User: Here is a minibinder for the Fe/S biogenesis protein NfuA from Eubacteriales. How does it sit?

Target, possibly a single domain: MNVEQRIEAILEEKVRPMLRSHGGEVRLDGYADGVVSVELLGACSGCPSADLSTRGMIEDILRAEVPEVTSVELTQAVDPELLAFARKLLGHETD

Starting binder: SIFLALRRLMLQFIPALFRSKALQRKAERMMERLFKKYKVESAKSAKKALKEFLEFMVQMLKKHPPKSKRAMKPLLELYEEAKAN

Folding the sequences together gives this model.
């Protein structure tokens, strides 16, 4: 398995059961050059201190199980309302 | 305000798409340069700034893989819309 597949397997085996027990979820967003990007969803998302603790836990688990991993970072979705704003702005024609 | 909304949009895309702090700082500097160049106060000037920002982002992402593939899709969709308008 490649590194990303191994990361996904460890997330499923060791991370998701605990997050689901607290109403949370994690999604693997990407991996490059030792850095794993994840998105936190559900009850464990949106609180800065809880997000930092969850990031640290995921980082500890992944570094112990996947030697190539050096760090974990959280990613954020782009706000759909800001995307709608941008589409409207780009559709502004010069009549 | 149009300026604040555009700034928020750019500041969400930058960390979503660039992993390295150096790339993020480069994109932020481009954002600031565009706001200064166009003095974003209207839809027309905001559109110009956004179009140039999207071009910059796409060119950078040709050289550096995106941090978030999910953020890449709306970026490319906006880029195609910018080219059509």
């Amino acid at each position: 398995m490649n590194v990303e597949q191994r990361i996904e397997a460890i997330l499923e085996e060791k991370v998701r059961p605990m997050l689901r027990s607290h109403g949370g979820e994690v999604r693997l967003d990407g991996y490059a050059d030792g850095v794993v990007s994840v998105e936190l969803l559900g009850a464990c998302s949106g609180c800065p201190s809880a997000d930092l603790s969850t990031r640290g836990m995921i980082e500890d688990i992944l570094r112990a199980e996947v030697p190539e991993v050096t760090s974990v970072e959280l990613t954020q979705a782009v706000d759909p309302e800001l995307l709608a704003f941008a589409r409207k702005l780009l559709g502004h024609e010069t009549d | 305000s149009i300026f604040l909304a555009l700034r928020r949009l750019m500041l969400q895309f930058i960390p979503a798409l660039f992993r390295s702090k150096a790339l993020q700082r480069k994109a932020e500097r481009m954002m600031e340069r565009l706001f200064k160049k166009y003095k974003v106060e209207s839809a027309k000037s905001a559109k110009k700034a956004l179009k140039e920002f999207l071009e910059f982002m796409v060119q950078m992402l040709k050289k550096h893989p995106p941090k978030s593939k999910r953020a890449m899709k709306p970026l490319l969709e906006l880029y195609e819309e910018a080219k059509a308008n």

Advisor: Binder helices 1, 3 and 4 gather around the target's L82–L90 helix. Binder R19 and the K67–R70 stretch reach the target's strands, including acidic D29, E39 and E73. All structures and binding outcomes here are predictions, untested by experiment. Each design is compared with the template, the best design so far.

User: What do the binder substitutions K67R and K69R do?

Advisor: Predicted binding is about the same, so the template stays. R67 keeps the salt bridge to target E73 but loses packing there and on T75. R69 reaches target E4, whereas K69 only grazed D29.

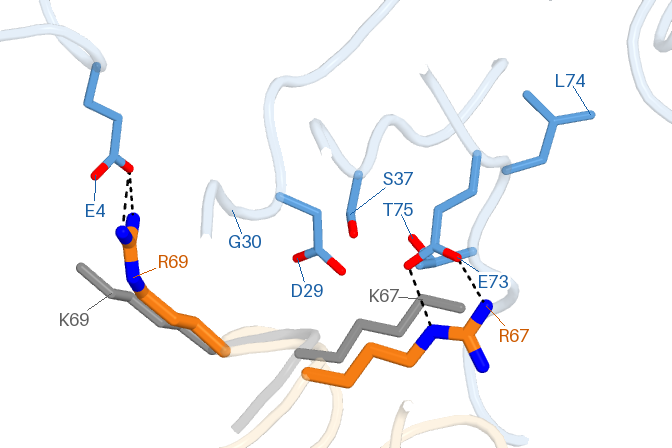
K67R and K69R near target E4, D29 and E73, with old side chains gray, new ones orange and target residues blue. Each close-up shows one of several predicted models, with close polar atoms joined by dashes; only those that persist from model to model count as bonds in the text.

User: And I2F with R19F?

Advisor: The design ranks level. F2 extends helix 1's contact onto target F85 and L89. F19 trades loop bonds to target S37 and E73 for packing on Y31 and A32, beside V35. Gains and losses may cancel.

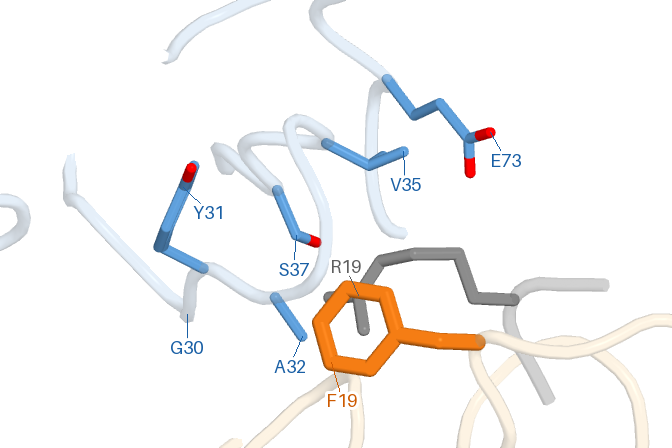
R19F with target Y31, A32, V35, S37 and E73.

User: What about K69R alone?

Advisor: It makes no clear predicted difference. The longer side chain, in helix 4, again pairs with target E4, while binder R19 slips off target V35.

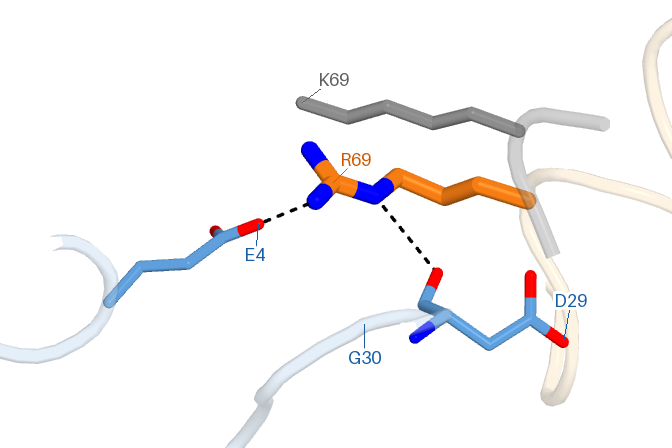
K69R with target E4, D29 and G30.

User: How does A5E with F35I fare?

Advisor: It comes out even in the prediction. E5 in helix 1 adds target L82 to its F85 contact, presumably through its carbon stem. Binder position 35, in helix 2, has no lasting target contact either way.

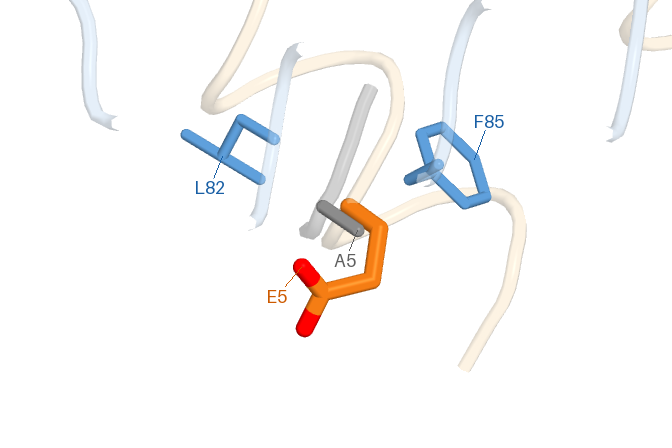
A5E with target L82 and F85.

User: What happens with L9K and E77A?

Advisor: Predicted binding is much weaker, with no reliable bound arrangement, so both are dropped. Binder L9 lay against target L82, and E77 paired with target R87. Putting a charge into that hydrophobic contact is a plausible cause, though the substitutions are not separated.

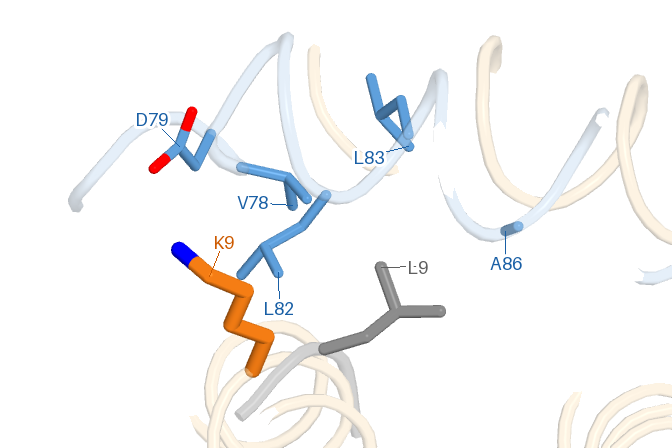
L9K laid onto the earlier design's pose, near target V78, L82 and L83.

User: And F13E with L78F?

Advisor: This ranks far worse and is discarded, with its placement on the target uncertain. Binder F13 covered target V78 and L83, while binder L78 fitted against A86, R87 and L90. Burying an acid or crowding in a ring could each be responsible.

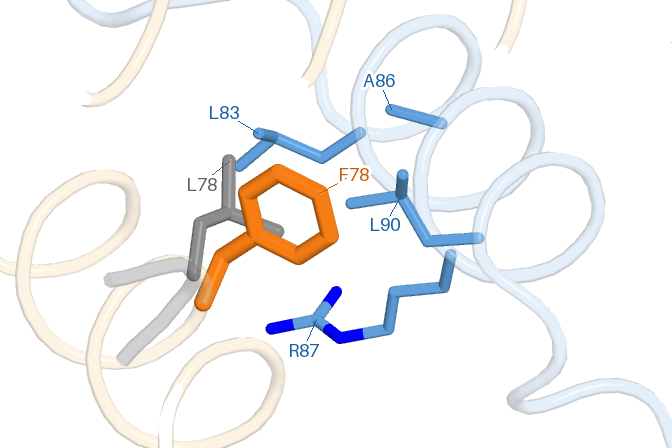
L78F with target L83, A86, R87 and L90.

User: What does E81I do?

Advisor: The ranking holds steady. This helix 4 position swaps a salt bridge to target R87 for packing on R87 and L90, while binder contacts with target H92 and V35 fall away.

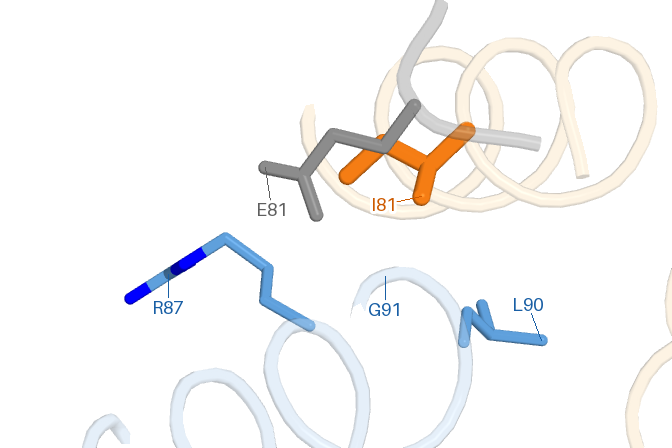
E81I with target R87, L90 and G91.

User: How about Q12V?

Advisor: Predicted binding is essentially unchanged. In helix 1, valine gives up glutamine's hydrogen bond to the target D79 backbone, stays on V78 and adds L82. Extra packing may offset the lost bond.

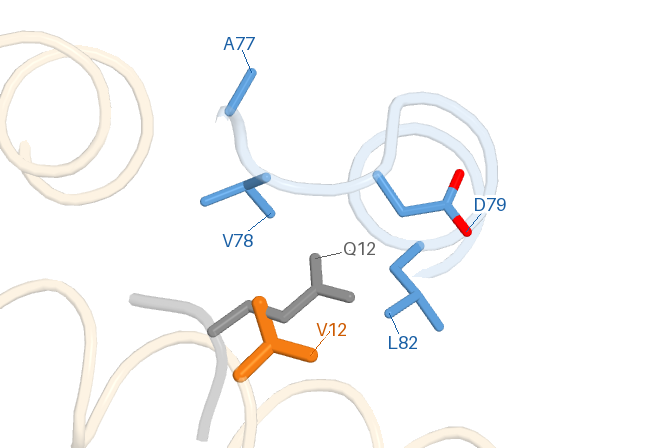
Q12V with target V78, D79 and L82.

User: And K51E with E77Q?

Advisor: The pair is expected neither to help nor to hurt. Binder position 51 only brushes target L90 before and after. Q77 loses the salt bridge to target R87, which suggests that bridge is dispensable and points more suspicion at L9K earlier.

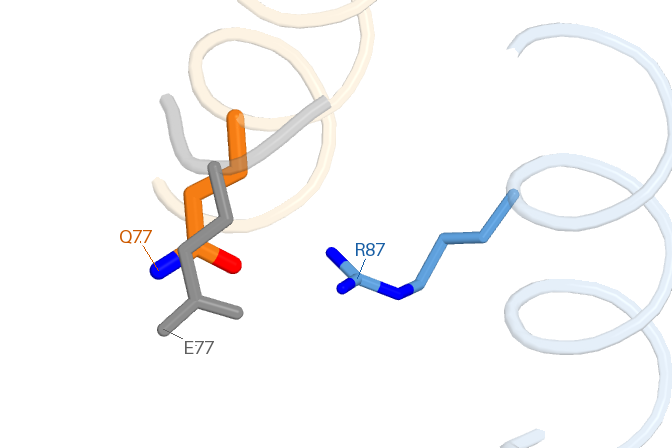
E77Q with target R87.

User: What does P74E do?

Advisor: It comes out far ahead in the prediction and becomes the template. E74 rests on target L83, as proline did, with no new salt bridge. Nearby, the backbones of binder K67 and K69 gain hydrogen bonds to target S37 and D29. Proline constrains a helix and lacks a backbone NH, so replacing it may let the start of helix 4 settle against the target's strands.

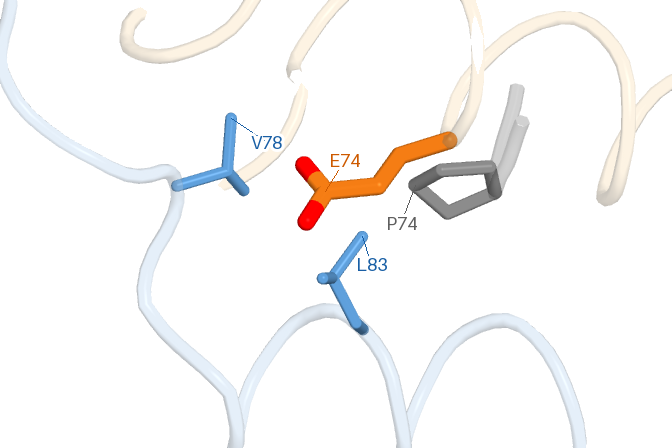
P74E with target V78 and L83.

User: On that template, what about Q12V with K21E?

Advisor: Predicted binding is stronger, and both are carried forward. V12 stays on target V78 without the D79 hydrogen bond, and binder L9 gains target A86. Position 21, in helix 2, makes no stable target contact, although E21 lowers the binder's positive charge. Q12V alone was neutral on the earlier template, so neither substitution can take the credit.

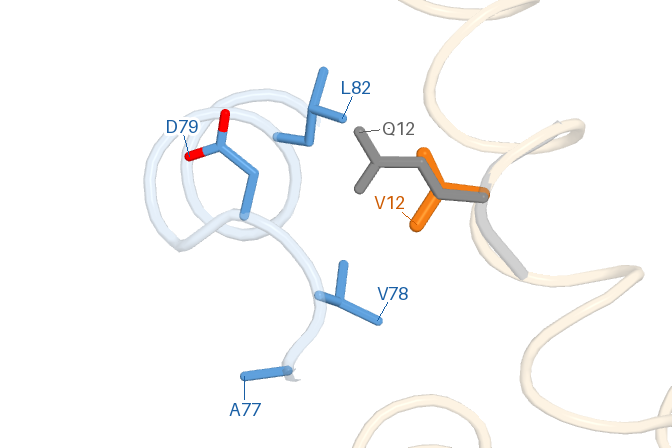
Q12V with target V78, D79 and L82.

User: And K69R with E81I?

Advisor: They rank alongside the template, which stays. Binder K69 already pairs with target E4 and bonds to D29, and arginine repeats those contacts. I81 again exchanges the target R87 salt bridge for contact with L90.

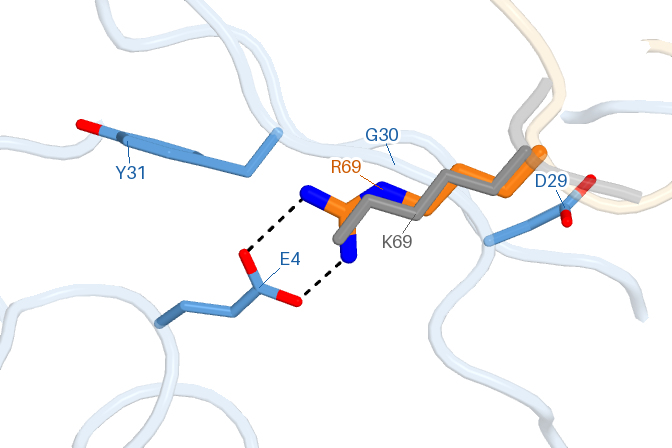
K69R with target E4, D29 and G30.

User: What about K67R alone?

Advisor: The prediction barely moves. This loop residue keeps its backbone bond to target S37, and replaces packing on E73 and T75 with a salt bridge to E73.

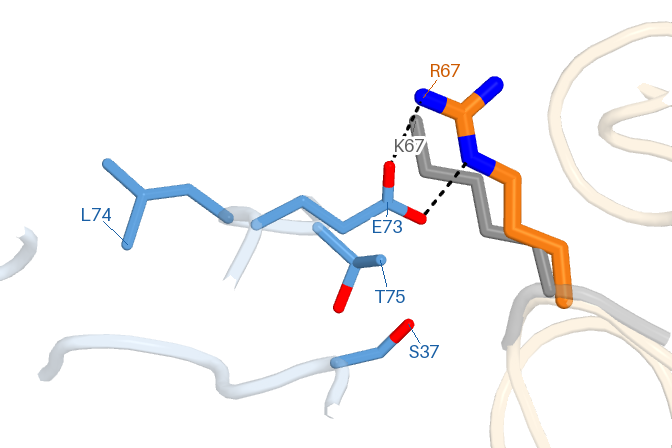
K67R with target S37, E73 and T75.

User: How do L6I and R19H fare?

Advisor: They are expected to hurt badly and are not kept. I6 adds target L89 to its F85 contact, while the shorter H19 retains V35 but loses S37 and E73. Binder L9 also leaves target A86. R19F lost the same polar bonds without an overall penalty, though it gained packing that histidine lacks. Branched isoleucine could also disturb helix 1, so the cause stays open.

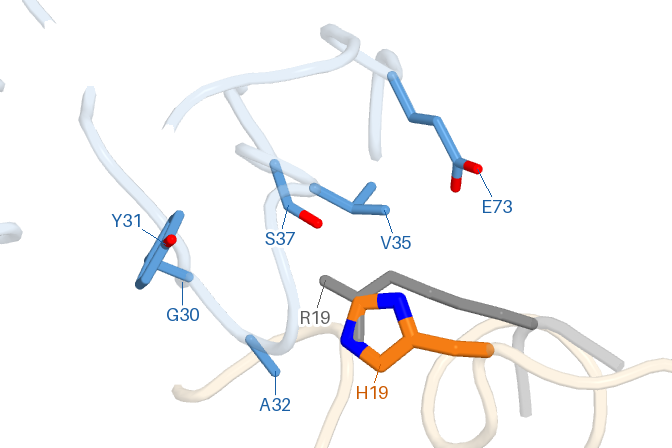
R19H with target V35, S37 and E73.

User: And A5P with K44E?

Advisor: The result is a predicted tie. P5 touches target F85 as alanine did, and proline may be tolerable this early in helix 1. In helix 3, K44 skimmed target H92 and D95, whereas E44 meets T94 in the same tail.

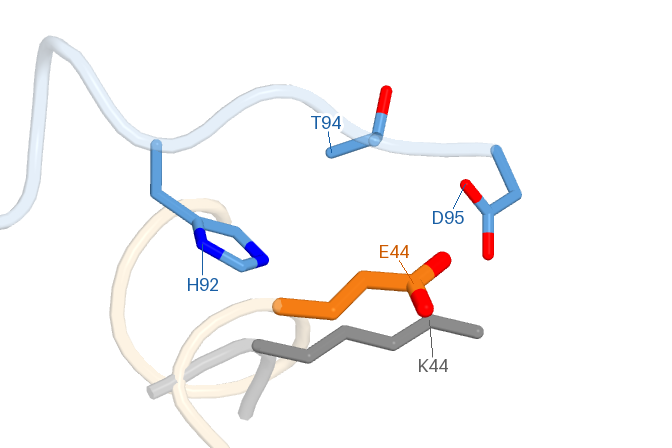
K44E with target H92, T94 and D95.

User: What do K67R and K69R do together on this template?

Advisor: The design ranks better, and both are kept. R67 bridges to target E73 while packing on it, R69 preserves lysine's contacts with E4, D29 and G30, and binder R70 gains packing on target E39. The pair was neutral on the starting design, so its benefit seems to depend on the intervening substitutions, perhaps through the backbone bonds that came with P74E.

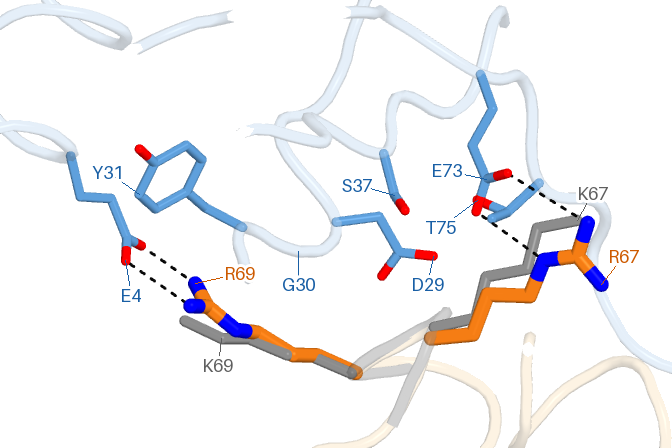
K67R and K69R with target E4, D29, G30, S37 and E73.

User: Which design is best overall?

Advisor: That last one, carrying Q12V, K21E, K67R, K69R and P74E. It ranks far better than the start, with a confidently predicted interface.

Final binder: SIFLALRRLMLVFIPALFRSEALQRKAERMMERLFKKYKVESAKSAKKALKEFLEFMVQMLKKHPPRSRRAMKELLELYEEAKAN

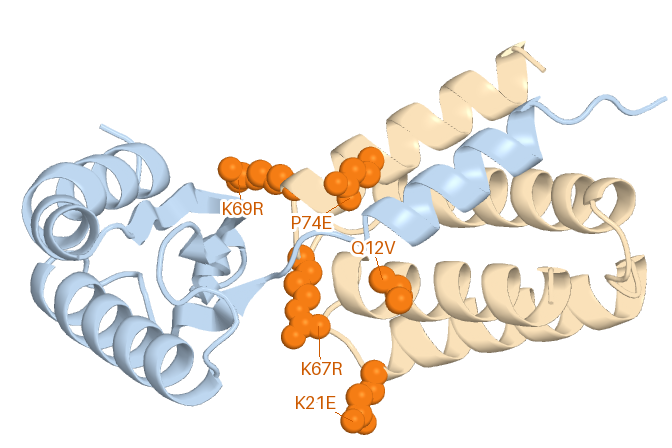
The final complex, with the target pale blue, the binder pale orange and substituted side chains as orange spheres.

User: What does this target want from a binder?

Advisor: The predictions favor hydrophobic cover for target V78 and the L82–L90 helix, supplied by binder L6, L9, V12, F13, L50 and L78. Along the strands, they favor backbone hydrogen bonds to target S37 and D29, with binder arginines 19, 67, 69 and 70 facing acidic E73, E4 and E39. Glutamate in place of proline at binder position 74 gives the clearest single gain.

The salt bridges to target R87 each look replaceable, and binder positions 5 and 44 appear tolerant. Avoid charges at binder positions 9 and 13, extra bulk at 78, and L6I with R19H, remembering that each of these cautions comes from paired substitutions.